The starting design was an 83-residue minibinder that laid its second and third helices against a largely helical, hydrophobic surface of the scorpine-like peptide Ev37 from Euscorpiops validus. All structures, and the effects judged from their interfaces, were computed rather than measured.

Target sequence: GLINEKKVQQYLDEKLPNGVVKGALKSLVHKAAKNQNLCAFNVDTVGMCDADCKRQGKAKGVCHGTKCKCDVELSYKK

Starting design: GPTFDSLDELIAYARREHRRFMREFNRRNAGNPRKQRIMANFAGQALEIWIRHARRSGESLKELLKLFRELMELFRFIAEVIN

Backbone model:
Amino acid sequence: GLINEKKVQQYLDEKLPNGVVKGALKSLVHKAAKNQNLCAFNVDTVGMCDADCKRQGKAKGVCHGTKCKCDVELSYKK
Amino acid sequence: GPTFDSLDELIAYARREHRRFMREFNRRNAGNPRKQRIMANFAGQALEIWIRHARRSGESLKELLKLFRELMELFRFIAEVIN
């Protein structure tokens, strides 16, 4: 993904003081690493999910809720 | 470094520094709207987390500024490792 989650979580663990802010930031990093910022309720409003998947070498990207999924086949009557 | 007479003044400073960071990041990443949007969403939400804490914690302005500086260093680190 665009964000190297392991490196950023390690940075947070090493550099930020323990507390509510650190915990919230760790959660935000996890969500950002899952590409949740690319989608809004099944909508790829500016084509960012699709573009991101194509940059990764995937055929397409489709939003499922707030999560961007790459190379997802339509499940309807295949 | 800067001193502040009120929490509102500190928060206004933090918002200005966030805007400055985003302008620089967007300039360096011209032509990559995906990176720009992901960083804008992350840094915006992270700033709001800090603002909520600043308004609720009862910590001194000095302690809050120190934490804000760590947040800005996090943004710079992410900018270096984001690809």
């Amino acid at each position: 993904g665009l964000i190297n989650e392991k490196k950023v979580q390690q940075y947070l663990d090493e550099k930020l003081p323990n507390g509510v802010v650190k915990g919230a930031l760790k959660s935000l990093v996890h969500k950002a690493a899952k590409n949740q910022n690319l989608c809004a309720f099944n909508v790829d409003t500016v084509g960012m999910c699709d573009a991101d998947c194509k940059r990764q070498g995937k055929a397409k990207g489709v939003c499922h809720g707030t999560k961007c999924k790459c190379d997802v086949e339509l499940s309807y009557k295949k | 470094g800067p001193t502040f007479d009120s929490l509102d003044e500190l928060i206004a400073y933090a918002r200005r520094e966030h805007r400055r960071f985003m302008r620089e990041f967007n300039r360096r990443n011209a032509g990559n709207p995906r990176k720009q949007r992901i960083m804008a969403n992350f840094a915006g939400q992270a700033l709001e987390i800090w603002i909520r804490h600043a308004r609720r914690s009862g910590e001194s302005l000095k302690e809050l500024l120190k934490l804000f500086r760590e947040l800005m260093e996090l943004f710079r680190f992410i900018a270096e490792v984001i690809n």

Binder helix 2 ran from Leu2 and Met48 of the target, past Leu28, to Val21. Helix 3 returned from Pro17 and Val21 along the target's Leu12, Tyr11 and Val8, and the binder's C-terminal residue formed a backbone hydrogen bond with target Leu2. Each variant was made from the running best, initially this design.

The substitution R34N replaced a helix 2 arginine that lay against target Leu2 and Met48 and formed a salt bridge with Asp52, close to the like charge of Arg55. In this variant, the binder's predicted hold on the target was unchanged, and it was not kept. Asn34 still touched Leu2 and formed hydrogen bonds with target Asn37 and the backbone of Gln36 and Leu38. These bonds, with relief from charge repulsion, may have offset the lost salt bridge.

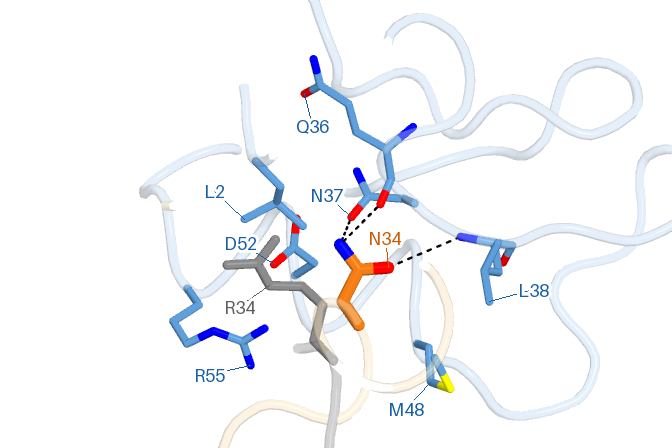
R34N, with the old side chain in gray, the new one in orange, and target residues including Leu2, Asn37, Asp52 and Arg55 in blue. These views use one predicted model apiece and draw its polar contacts as dashes; the text counts only contacts that most of the models share.

On helix 3, L74I altered a leucine that rested on target Tyr11 and Leu12. The binder with L74I was predicted to be a far weaker hit than the running best and was set aside. It could not be placed reliably on the target, so its contacts were unknown. Isoleucine branches closer to the backbone than leucine, and that shape may have fitted this site poorly.

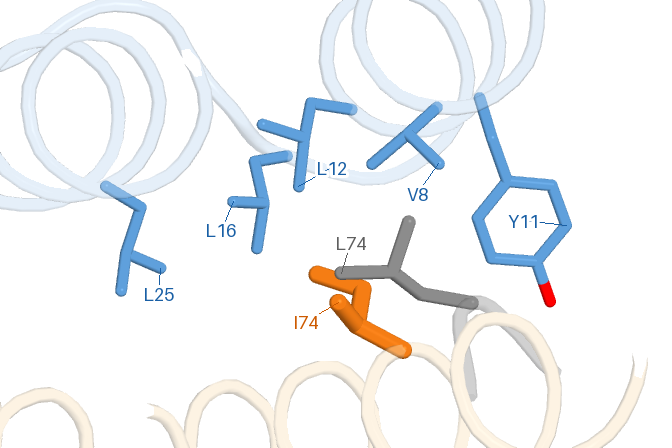
L74I among target Val8, Tyr11, Leu12, Leu16 and Leu25.

A46I enlarged a helix 2 alanine that only grazed target Leu25 and Leu28. Compared with the running best, its computed binding was judged equivalent, and alanine stayed. Ile46 reached Leu25, but the binder shifted. Its Arg37 gained polar contacts, including a salt bridge with target Asp44, while its Phe42, Leu71 and Ile78 parted from target Val29, Leu25 and Val8, respectively. The gains and losses plausibly cancelled.

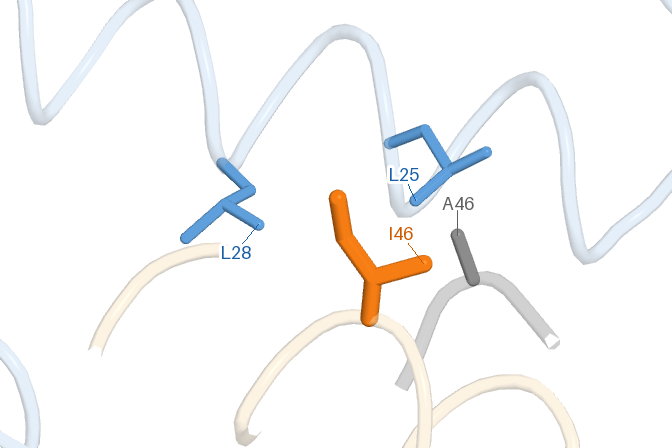
A46I beside target Leu25 and Leu28.

A46G removed the methyl group with which the same alanine brushed target Leu25 and Leu28. The prediction made this a looser binder than the running best, and it was dropped. Gly46 remained at the margin of both leucines, and the contacts gained elsewhere did not explain the decline. Glycine's flexibility may have destabilized helix 2.

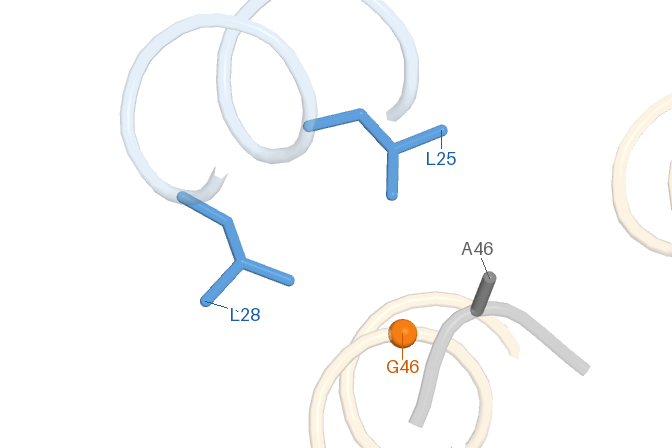
A46G beside target Leu25 and Leu28.

N32Y changed a binder loop residue that had no consistent contact with the target. The resulting complex was expected to bind about as tightly as the running best, which stood. Tyr32 also found no lasting partner, although binder Arg34 now touched target Leu38. An aromatic ring probably had little to offer where it was not buried against the target.

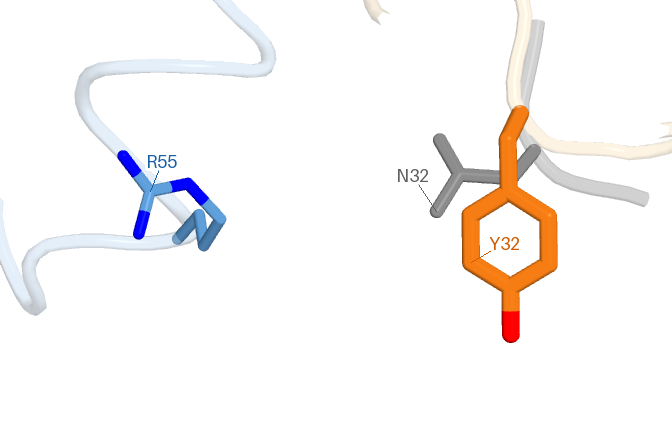
N32Y, shown with target Arg55.

F77E placed an acidic residue on helix 3, where phenylalanine had covered target Lys7, Val8 and Tyr11. This substitution within the binding region was predicted to disfavor binding strongly, and it was discarded. No dependable arrangement of the complex emerged. Although glutamate might in principle pair with Lys7, it probably could not replace the broad nonpolar surface that the ring presented to Val8 and Tyr11.

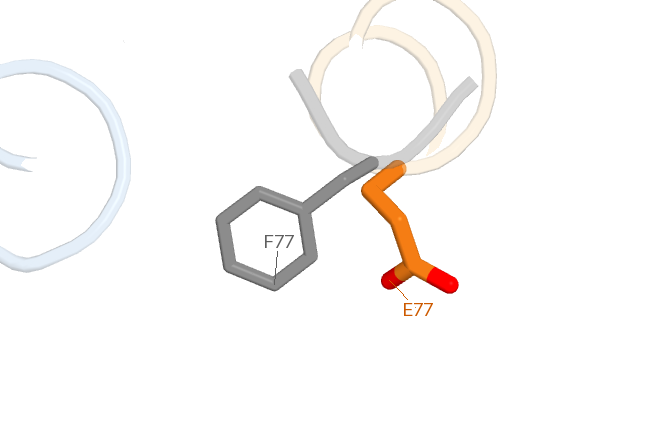
F77E, with the old binder laid onto the new pose and no target residue close enough to be drawn.

R37F exchanged a helix 2 arginine that leaned on target Met48 for an aromatic residue. In this variant, the modelled hold on the target was essentially unchanged, so arginine remained. Phe37 lay against target Cys39, Ala40 and Phe41, and nearby binder residues picked up contacts as well. The ring seemed to trade one patch for another of similar value.

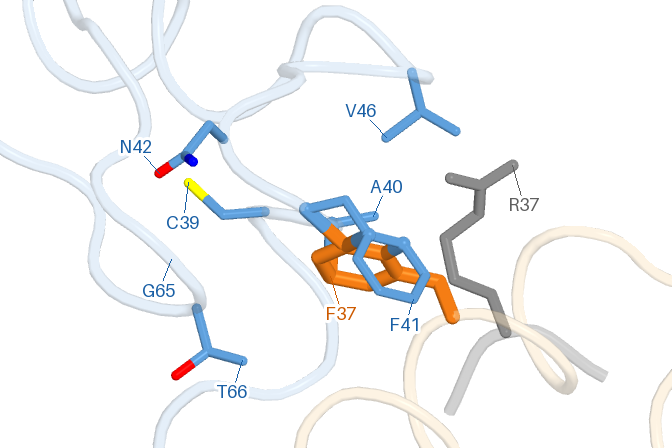
R37F with surrounding target residues, including Cys39, Ala40 and Phe41.

I38M and I49V were made together on helix 2, where Ile38 had touched target Leu2, Ile3 and Leu38, and Ile49 had touched target Val21, Ala24 and Leu28. The binder with both was a slightly stronger predicted hit and became the running best. Met38 retained Leu2 and Ile3, Val49 retained Val21 and Ala24, and binder Asn83 settled against Leu2. Since both new side chains lost a partner, the contacts did not readily explain the gain, and neither substitution could be credited alone.

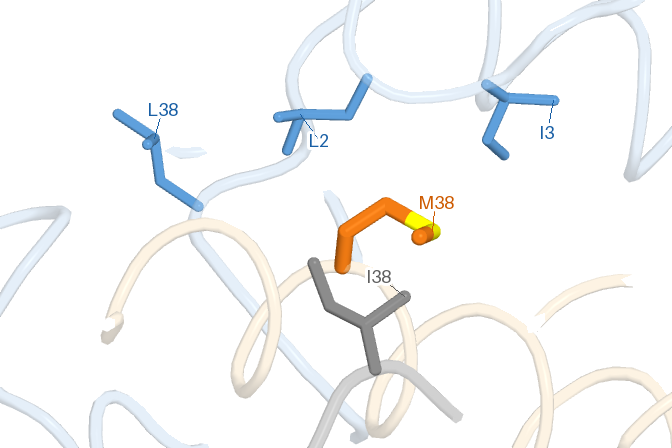
I38M beside target Leu2, Ile3 and Leu38.

In this background, L74F replaced the helix 3 leucine lying on target Tyr11 and Leu12. Its computed binding was judged equivalent to that of the running best, and the variant was not adopted. Phe74 added target Val8, but the binder moved. Its Ile82 and Asn83 lost, respectively, their packing and backbone bond with target Leu2, while Ile82 gained a backbone bond with target Gly1. This rearrangement may have offset any benefit from the ring.

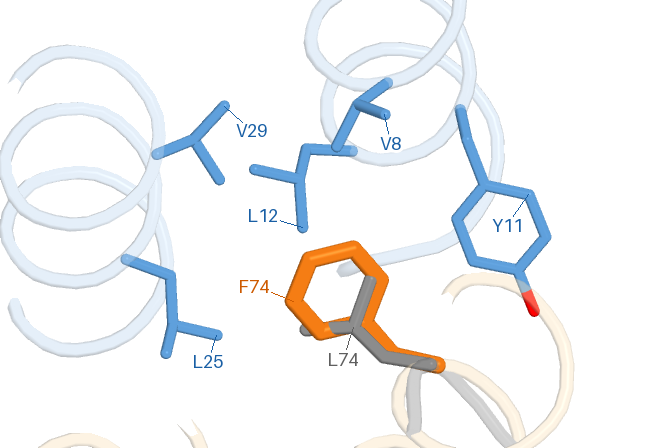
L74F near target Val8, Tyr11, Leu12, Leu25 and Val29, with the old binder laid onto the new pose.

M38F put a ring in place of the helix 2 methionine that contacted target Leu2 and Ile3. It was predicted to make a tighter binder than the running best and was carried forward alongside I49V. Phe38 held both contacts and extended to target Ala32 and Gln36. The larger, more rigid side chain probably filled the space between the target's N-terminal segment and these helical residues more completely.

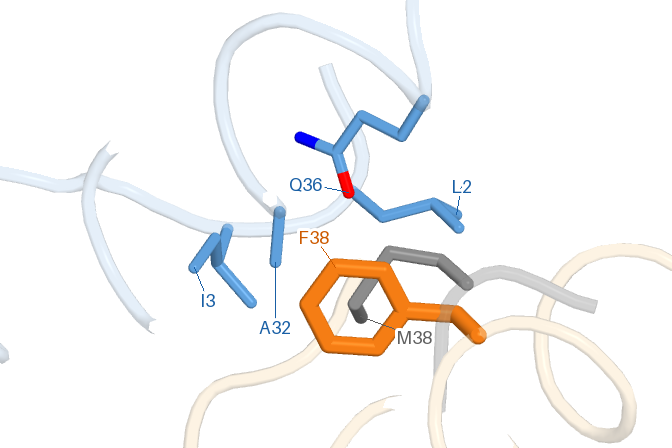
M38F among target Leu2, Ile3, Ala32 and Gln36.

N83F changed the binder's terminal asparagine, which both touched target Leu2 and bonded to its backbone. The modelled complex bound about as tightly as the running best, and the substitution was left out. Phe83 lay on target Leu2 and Ile3, but the backbone bond disappeared and, among other changes, binder Arg34 and Ile82 lost contact with Leu2. The new packing apparently only compensated for what was lost.

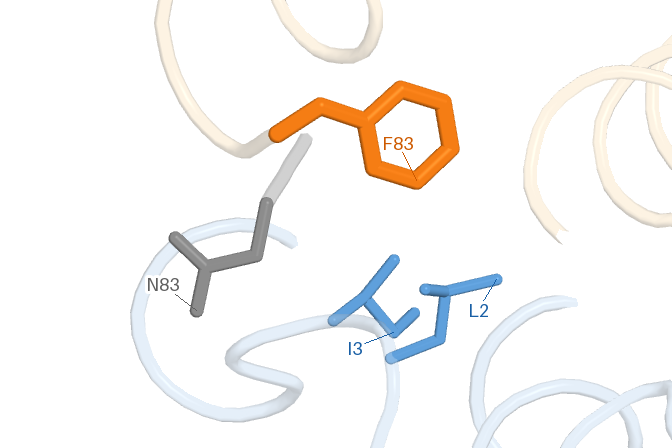
N83F beside target Leu2 and Ile3, with the old binder laid onto the new pose.

I78F enlarged a helix 3 isoleucine that sat against target Val8. In the prediction, this substitution heavily disfavored binding, and isoleucine was retained. Phe78 touched target Ile3 as well as Val8, and binder Arg34 gained hydrogen bonds to the target backbone, so the contacts alone did not account for the loss. The ring may have crowded the region around Ile3, which binder Phe38 already occupied.

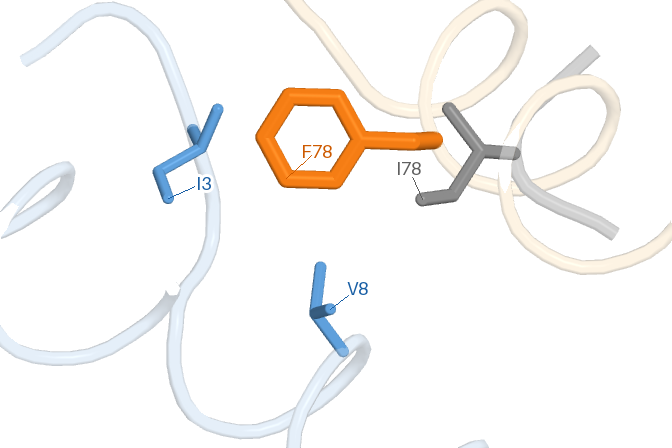
I78F beside target Ile3 and Val8.

L74F was then made in the design carrying Phe38, where binder Leu74 still rested on target Tyr11 and Leu12. In this variant, the predicted hold on the target was slightly stronger, and it became the running best. Phe74 spanned target Val8, Tyr11, Leu12 and Leu25 without the earlier shift in pose. Because the two backgrounds differed only at position 38, Phe38 may have steadied the binder enough for the wider contact to count.

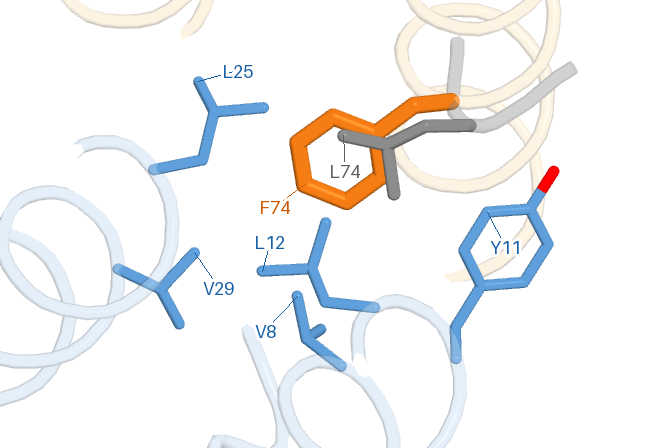
L74F among target Val8, Tyr11, Leu12, Leu25 and Val29.

N83Q lengthened the side chain of the binder's terminal residue, whose backbone bonded to that of target Leu2. The binder with N83Q was predicted to be a comparable hit to the running best and did not replace it. Gln83 preserved the bond, as might be expected of a main-chain interaction. New hydrogen bonds from binder Arg34 and Arg37 to target Val46 and Thr45 brought no evident benefit.

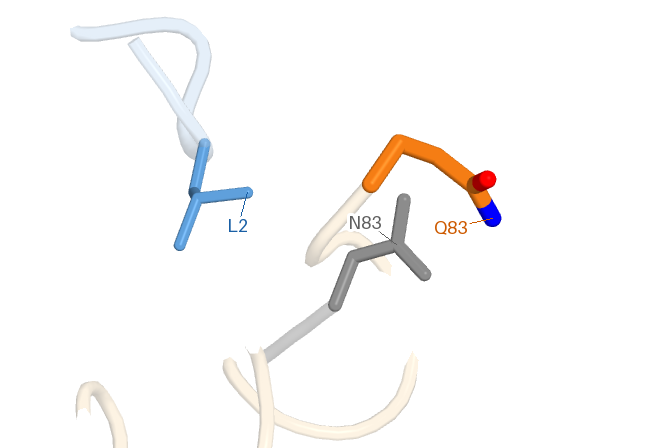
N83Q beside target Leu2.

The best design overall thus carried I38F, I49V and L74F relative to the start. Its interface was predicted with confidence, and its computed binding was far better than that of the starting design.

Final design: GPTFDSLDELIAYARREHRRFMREFNRRNAGNPRKQRFMANFAGQALEVWIRHARRSGESLKELLKLFRELMEFFRFIAEVIN

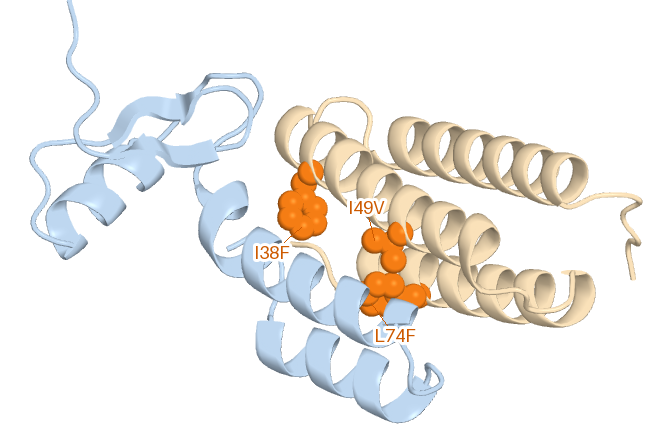
The final complex, with the target in pale blue, the binder in pale orange, and the side chains that differ from the start as orange spheres.

Taken together, the predictions favored a continuous hydrophobic face on both binder helices. On helix 2, this meant an aromatic residue at position 38 against target Leu2, Ile3 and Ala32, supported by Phe42 on target Leu28 and Val29 and a compact aliphatic residue at 49 on target Val21 and Ala24. On helix 3, the positions facing target Val8, Tyr11 and Leu12 were the most sensitive. Position 74 suited leucine or, with Phe38 present, phenylalanine slightly more, while 77 favored its aromatic ring and 78 its isoleucine. The backbone bond from binder position 83 to target Leu2 persisted with either asparagine or glutamine. The predictions argued against isoleucine at 74, glutamate at 77, phenylalanine at 78 and glycine at 46, and offered no reward for the substitutions tried at 32, 34, 37 and 83.